Researcher: The target is a PaaI family thioesterase, and the site is a patch of strands and loops beside a helix. The binder is an antibody Fv, numbered sequentially along each chain.

Target: MKIERVSEGEAVLTMPFFEEYAQGAGLMHGGALTALADTAVAMAIKSVLPEGTHFGTIALESRFLSAVRQGWVTAQANVISREGRDLVGHATVFDDQQQPVIEFESRFRVARRQNHQSV

Starting binder: VH: EVTLKESGPALVKPTQTLTLTCTFSGFSLSTNRMAVGWIRQPPGKALEWLANIYYDDKKYYNPSLKNRLTISKDTSKNQVVLTMTNMDPVDTATYYCARMGGLGFSVWGQGTMVTVSS VL: DIQMTQSPSSLSASVGDRVTITCLASEDIDFSLAWYQQKPGKAPKLLIYAADILRSGVPSRFSGSGSGTDYTLTISSLQPEDFATYYCQQNFTQIITFGGGTKVEIK

Folding the sequences together gives this model.
């Protein structure tokens, strides 16, 4: 995975098609596409949180729209909303012809900050 | 590249219903899964949040104005509409629409002045 | 909902001064605070989000700090273009609230 941009609640990541990620019929594995989307959302979420903030995924959904046989995929992620310690992020993964192949959404919970020891 | 623009009447009489339209470009509620909100500012006064609408049609309203406000969207037209009933001279303000994300209102329209008088 | 108390309501300062504006939330908002700058006749502009993160293109003389209920915007060396009204805003919940604003005027 390559990070193209992370700023202000947005993230763009790219990933090439590799045969080792292929499933039957020579298609890119849905799990790899989901991992790219999830990583992109996590980076977008991190970009709107103070440095050192811990957060974890509490739910996610991936909807597969079309297949990828070759080339590159791009995940474009945004932070959607916040409610208390819960943040929601979304990503669309596009193929190299800019067609959406995955719609992805995940919910994160921000951990309470702990007292820090002097270092 | 992300822009929003407010449209609607400049003058409204007391008791009438105000309808404002926000037209935006450079993003889509369906594709980018964002929210659009409305904020007003009476002349010389502070900003007051009115309502937000999200891509999934979730709606949130300022509790003090909830009974007077309705927000809706037309995703195919990239439009969000705010309706405010029973207008009063104290509602005279500049009305803004803005894109809402996890970081706040990142992009604002230029605003539209609405005067409420007889 | 969460009340945001901003102080002072106005201040006068000279170019080069250090300016501090405070925002007090009625409950812990866990760094979910934004700062806006508004010049006369213009829409507000987002400067700082997540309490202390500068938006791209915002000058480094602006900084945000704070935690819990207490937050501060600081301008380390005031410039002529910084004379404006500043607002804080919490987005910890979906019911959004703004502070009352701080007008920074030339002395």
């Amino acid at each position: 995975m390559k990070i193209e941009r992370v700023s202000e609640g947005e993230a763009v990541l790219t990933m090439p098609f590799f045969e080792e990620y292929a499933q039957g019929a020579g298609l890119m594995h849905g799990g790899a596409l989901t991992a790219l989307a999830d990583t992109a959302v996590a980076m977008a979420i991190k970009s709107v949180l103070p440095e050192g903030t811990h957060f974890g995924t509490i739910a996610l959904e991936s909807r597969f729209l079309s297949a990828v046989r070759q080339g590159w995929v791009t995940a474009q992620a945004n932070v959607i909303s916040r409610e208390g310690r819960d943040l929601v992020g979304h990503a669309t993964v596009f193929d190299d012809q800019q067609q959406p192949v995955i719609e992805f959404e995940s919910r994160f919970r921000v951990a309470r900050r702990q007292n820090h020891q002097s270092v | 590249e992300v822009t929003l623009k407010e449209s609607g009447p400049a003058l409204v009489k007391p008791t009438q219903t105000l309808t404002l339209t926000c037209t935006f470009s450079g993003f889509s509620l369906s594709t980018n899964r964002m929210a659009v909100g409305w904020i007003r500012q009476p002349p010389g006064k502070a900003l007051e949040w009115l309502a937000n609408i999200y891509y999934d049609d979730k709606k949130y309203y300022n509790p003090s104005l909830k009974n007077r406000l309705t927000i809706s969207k037309d995703t195919s037209k990239n439009q969000v509409v705010l309706t405010m009933t029973n207008m009063d001279p104290v509602d005279t303000a500049t009305y803004y629409c803005a894109r809402m994300g996890g970081l706040g209102f990142s992009v604002w329209g230029q605003g539209t002045m609405v005067t409420v008088s007889s | 909902d969460i009340q945001m108390t901003q102080s002072p309501s106005s201040l006068s300062a000279s170019v080069g001064d250090r300016v501090t504006i405070t925002c007090l939330a009625s409950e812990d908002i866990d760094f979910s605070l934004a700062w806006y700058q508004q010049k006369p006749g213009k829409a507000p502009k987002l400067l700082i989000y997540a309490a202390d993160i500068l938006r791209s293109g915002v000058p480094s003389r602006f900084s945000g700090s704070g935690s819990g209920t207490d937050y501060t915007l600081t301008i380390s060396s005031l410039q002529p273009e910084d004379f404006a009204t500043y607002y804080c805003q919490q987005n910890f919940t979906q019911i959004i609230t703004f502070g009352g604003g701080t007008k920074v005027e030339i002395k």

Modeller: All structures and binding effects here are computed predictions, not experimental measurements. The starting binder is the current lead until a mutant improves on it.

Researcher: Does R to F at heavy-chain position 33, with S to N at light-chain position 32, leave affinity intact?

Modeller: No, predicted affinity drops sharply. Heavy-chain R33 forms salt bridges with target E103 and E105, while light-chain S32 hydrogen-bonds to target R82. Phenylalanine cannot pair with those acids, but the mutant has no reliable pose, and neither swap can be blamed alone.

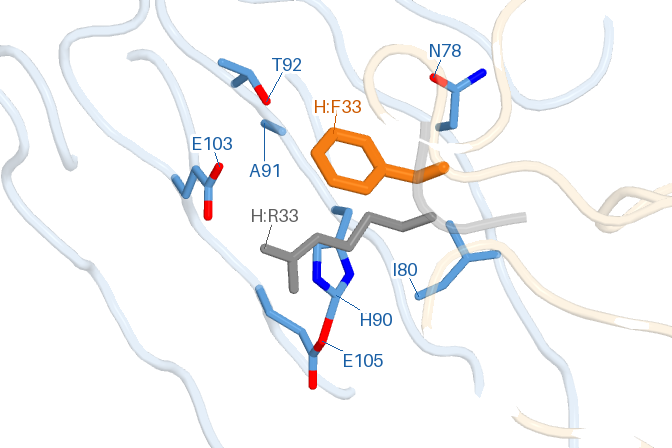
R to F at heavy-chain position 33, old side chain gray and new orange, with target H90, E103 and E105 in blue. Each close-up shows one of several predicted models, with close polar atoms joined by dashes; the discussion ignores those that don't recur across predictions.

Researcher: Do G to L at heavy-chain position 102 and L to F at 103 impair binding?

Modeller: Yes, predicted binding is severely impaired. In CDR-H3, G102 grazes target V79 and I80, and L103 rests against target E8 and V48. Both swaps add bulk and may crowd the loop, though the new contacts are uncertain.

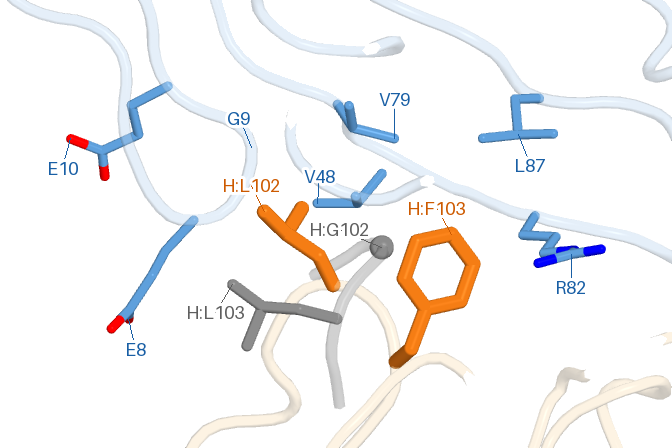
G to L at heavy-chain position 102 and L to F at 103, with target E8, V48 and V79.

Researcher: True or false: F to A at light-chain position 31 would favor binding.

Modeller: False; predicted binding is about the same. The ring lies against target P50 and R113, whereas alanine only brushes P50, and light-chain S32 loses its hydrogen bond to target R82. These contacts seem dispensable.

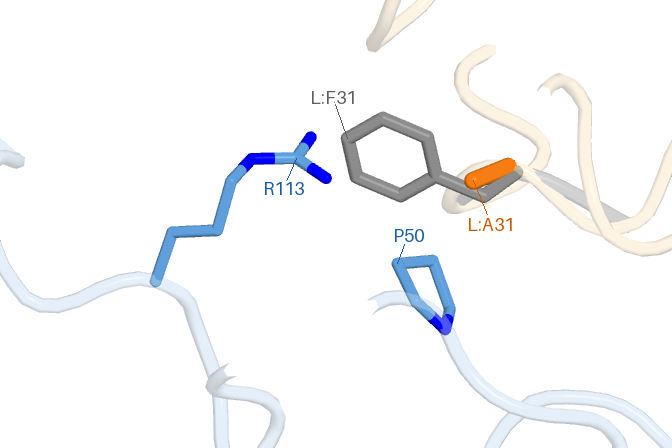
F to A at light-chain position 31, with target P50 and R113.

Researcher: Does R to L at heavy-chain position 33 leave affinity intact?

Modeller: No, computed affinity drops. Leucine still touches target H90 but gives up the hydrogen bond to it, the packing against I80 and the salt bridges to E103 and E105. This acidic patch appears to prefer a long, positive side chain.

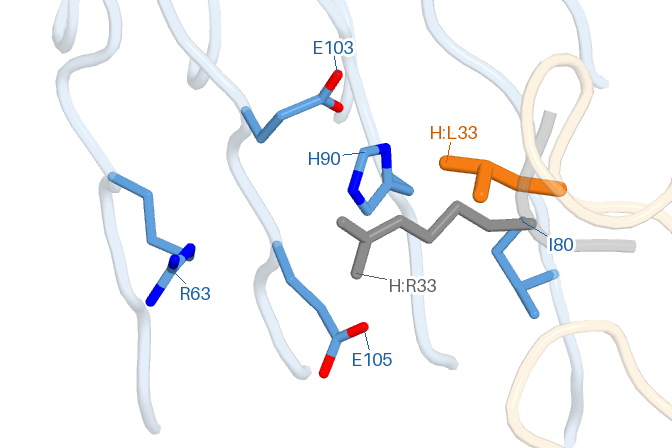
R to L at heavy-chain position 33, with target I80, H90, E103 and E105.

Researcher: Does Y to F at heavy-chain position 55, with S to Q at light-chain position 32, impair binding?

Modeller: Yes, modelled binding is far weaker. Heavy-chain Y55 loses the hydroxyl that can bond to target E105, and glutamine needs more room than serine beside target R82. Either could matter, and no dependable pose emerges to separate them.

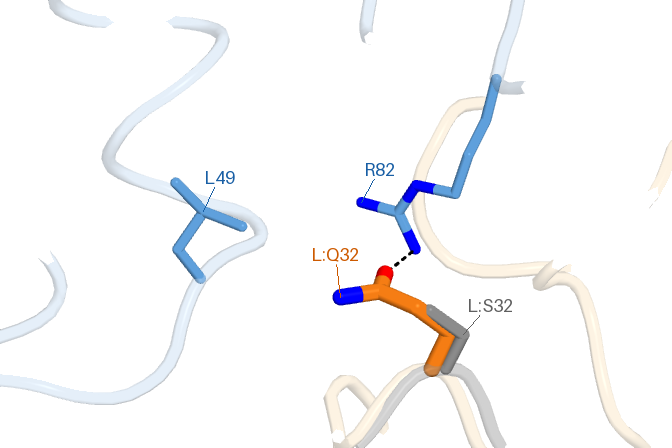
S to Q at light-chain position 32, with target L49 and R82.

Researcher: True or false: S to V at light-chain position 56 would favor binding.

Modeller: False; binding is predicted to be essentially unaffected. This CDR-L2 residue hydrogen-bonds to target E8 through its backbone, as valine also does, which probably explains the tolerance.

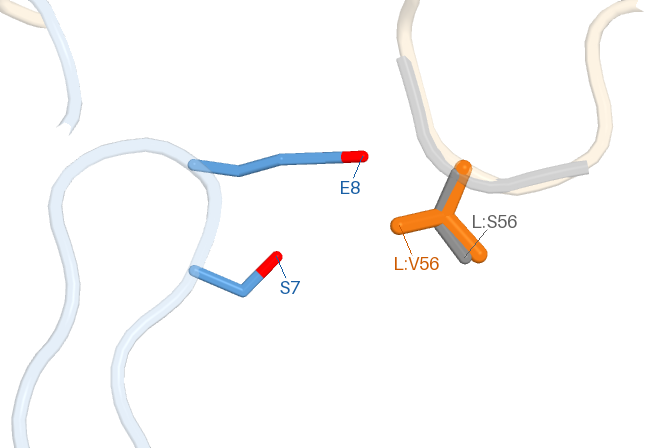
S to V at light-chain position 56, with target S7 and E8.

Researcher: Do D to W at light-chain position 30 and Q to D at 94 leave affinity intact?

Modeller: No, predicted affinity falls. Tryptophan lies against target R85, V110 and R112 but forfeits aspartate's salt bridges to R82 and R85. Light-chain position 94 loses hydrogen bonds with target R82 and E83 and now puts an acid near E83. Both swaps may contribute.

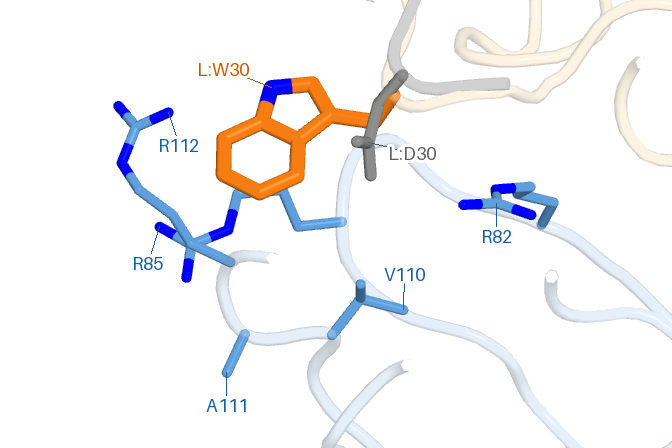
D to W at light-chain position 30, with target R82, R85, V110 and R112.

Researcher: Does G to K at heavy-chain position 101 impair binding?

Modeller: No, it improves predicted binding, and this mutant becomes the current lead. Glycine only skims target V79, while lysine reaches target E10 and forms a salt bridge. Heavy-chain G102 also gains a backbone hydrogen bond with target E8, and heavy-chain L103 settles against target V79 and S81. These gains apparently outweigh some packing lost elsewhere.

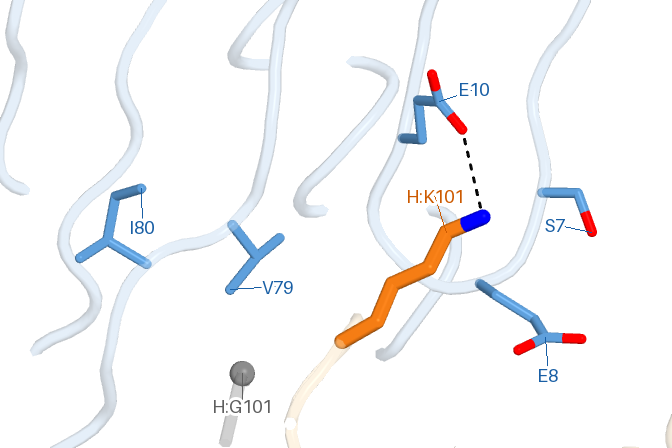
G to K at heavy-chain position 101, with target E8, E10 and V79.

Researcher: True or false: relative to the current lead, L to H at heavy-chain position 103, with D to W at light-chain position 28, would favor binding.

Modeller: False; the pair is predicted to disfavor binding strongly. Leucine's packing against target V79, S81 and R82 gives way to histidine's against E8 and V48, and light-chain D30 loses its bridge to target R85. Light-chain position 28 hardly meets the target either way, so the more polar histidine is a plausible but unproven cause.

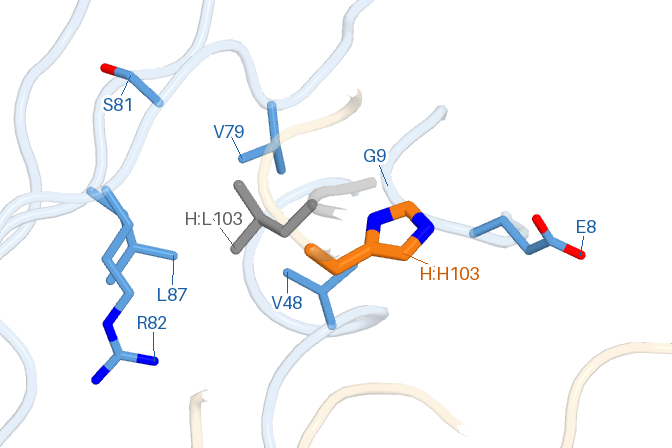
L to H at heavy-chain position 103, with target E8, V48, V79 and S81.

Researcher: Do F to V at light-chain position 31 and Y to K at 49 leave affinity intact?

Modeller: Yes, computed affinity is about level, so the current lead stays. Valine contacts target L49 and P50 instead of P50 and R113. Lysine keeps the framework tyrosine's hydrogen bond to the target E8 backbone but loses target V48. Gains and losses elsewhere may cancel.

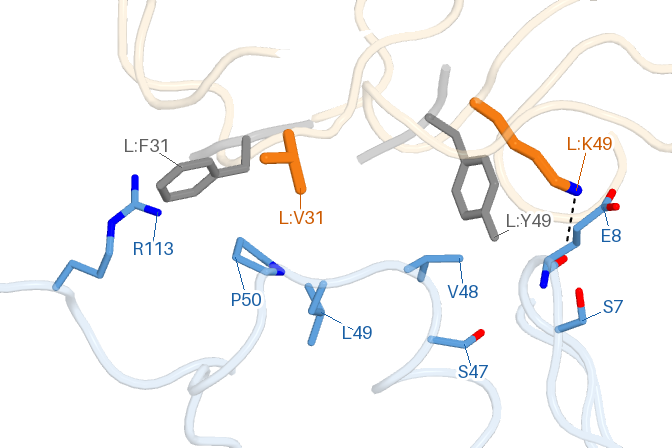
F to V at light-chain position 31 and Y to K at 49, with target E8, V48, L49 and P50.

Researcher: Do D to G at light-chain position 30 and N to D at 91 impair binding?

Modeller: Yes, predicted binding is impaired. Glycine abandons the salt bridges to target R82 and R85, and the new aspartate, like the asparagine before it, scarcely reaches R82. The binder also shifts on the target. The relocated charge seems no substitute.

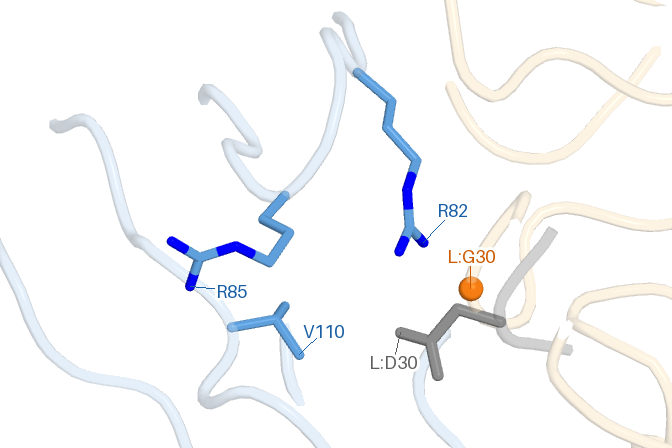
D to G at light-chain position 30, with target R82 and R85.

Researcher: True or false: D to Y at light-chain position 30 would favor binding.

Modeller: False; it is expected to disfavor binding. Tyrosine leans on target R85, R112 and R113, and its backbone bonds to R82, but the salt bridges disappear. This lone swap suggests that negative charge matters more than aromatic surface among these arginines.

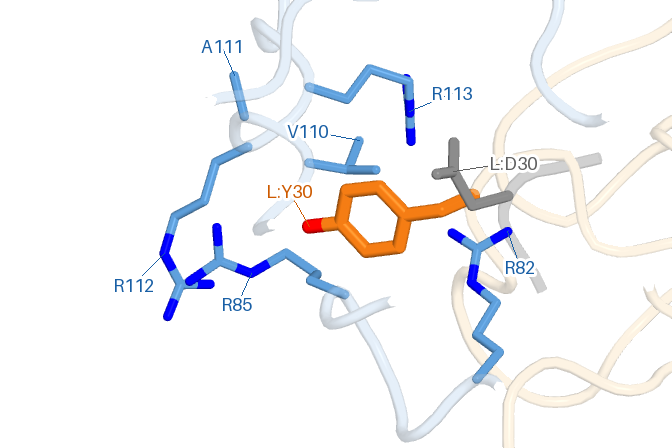
D to Y at light-chain position 30, with target R82, R85, R112 and R113.

Researcher: Does L to V at heavy-chain position 103, with R to K at light-chain position 55, leave affinity intact?

Modeller: No, modelled affinity drops. Lysine preserves arginine's salt bridge to target E8, but the shorter valine touches target V48 instead of V79, S81 and R82. Losing leucine's reach is the likelier cause, though it is not isolated.

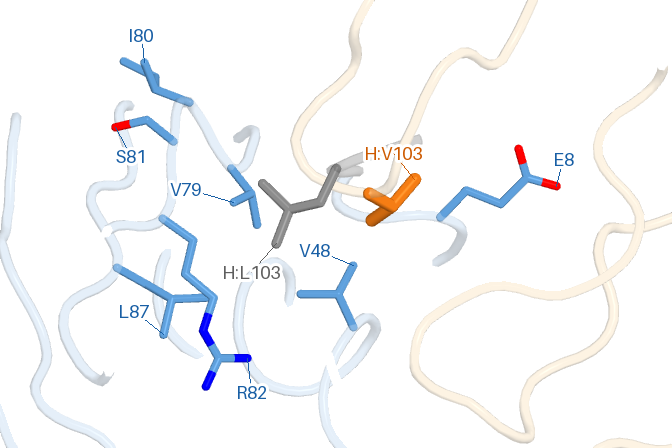
L to V at heavy-chain position 103, with target V48, V79, S81 and R82.

Researcher: Does M to H at heavy-chain position 34, with S to E at light-chain position 32, impair binding?

Modeller: Yes, predicted binding suffers greatly. Methionine makes only glancing contact with target N78, and serine hydrogen-bonds to target R82. Glutamate might seem to suit that arginine, yet the mutant cannot be placed with confidence, leaving the cause open.

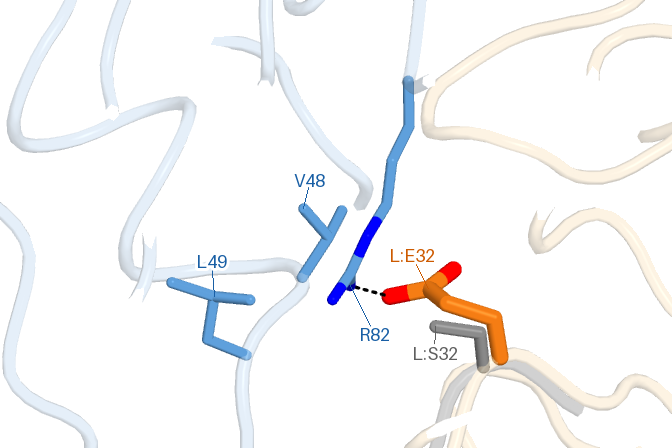
S to E at light-chain position 32, with target V48, L49 and R82.

Researcher: True or false: G to T at heavy-chain position 104, with S to A at light-chain position 32, would favor binding.

Modeller: True; predicted binding improves, and both swaps join the current lead. Heavy-chain position 104 has no lasting target contact before or after, and alanine gives up the hydrogen bond to target R82, now only brushing it. The contacts do not explain the gain.

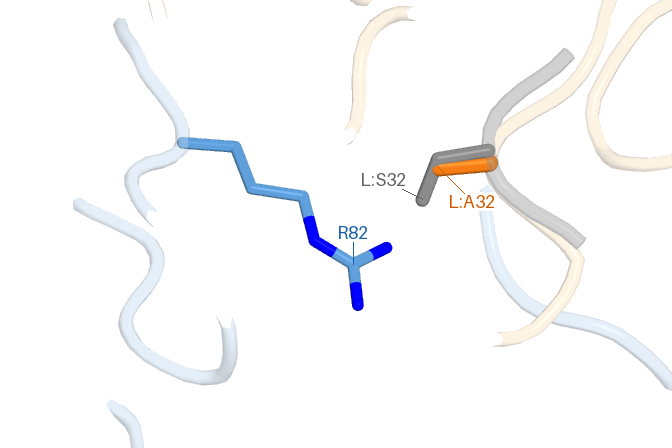
S to A at light-chain position 32, with target R82.

Researcher: Do D to V at light-chain position 52 and I to K at 96 leave affinity intact?

Modeller: No, predicted affinity actually increases, and both swaps are kept. Neither original residue steadily contacts the target, nor does the lysine. Valine just reaches target P50, and heavy-chain Y54 gains packing against target S81. These small changes do not clearly account for the result or single out either swap.

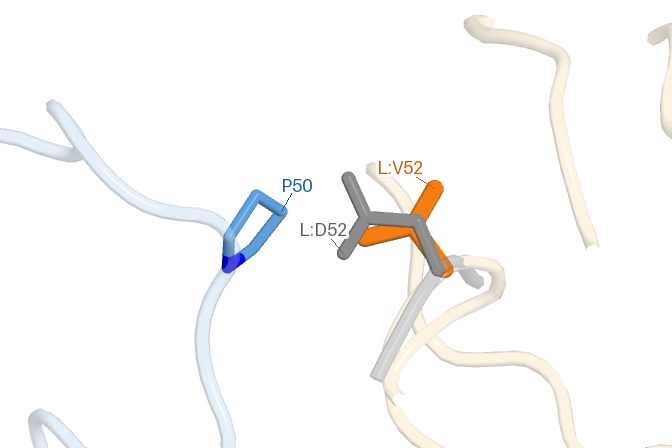
D to V at light-chain position 52, with target P50.

Researcher: Which design is best overall?

Modeller: This last mutant, predicted to bind far better than the start. It carries heavy-chain K101 and T104 with light-chain A32, V52 and K96, and its modelled interface is confident.

Final binder: VH: EVTLKESGPALVKPTQTLTLTCTFSGFSLSTNRMAVGWIRQPPGKALEWLANIYYDDKKYYNPSLKNRLTISKDTSKNQVVLTMTNMDPVDTATYYCARMKGLTFSVWGQGTMVTVSS VL: DIQMTQSPSSLSASVGDRVTITCLASEDIDFALAWYQQKPGKAPKLLIYAAVILRSGVPSRFSGSGSGTDYTLTISSLQPEDFATYYCQQNFTQIKTFGGGTKVEIK

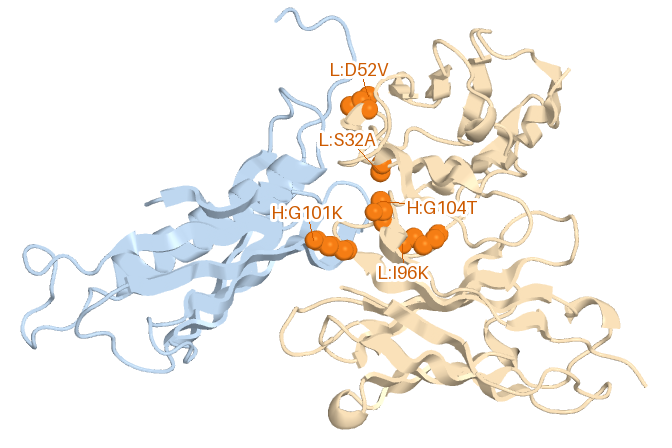
The whole final complex, target pale blue and binder pale orange, with side chains that differ from the start as orange spheres.

Researcher: What does this target want from a binder?

Modeller: The predictions favor matched charges: heavy-chain R33 at target E103, heavy-chain K101 at target E10, and light-chain D30 among target R82, R85 and R113. Light-chain R55 also pairs with target E8. They appear to favor leucine at heavy-chain position 103, against target V79, S81 and R82, and a small residue at light-chain position 32, though that evidence comes from paired swaps. Light-chain positions 31 and 56 are more forgiving, and heavy-chain T104 and light-chain V52 and K96 are worth keeping without individual credit. The predictions argue against trading the salt bridges for hydrophobic packing, enlarging heavy-chain positions 102 and 103 together, or lengthening the side chain at light-chain position 32.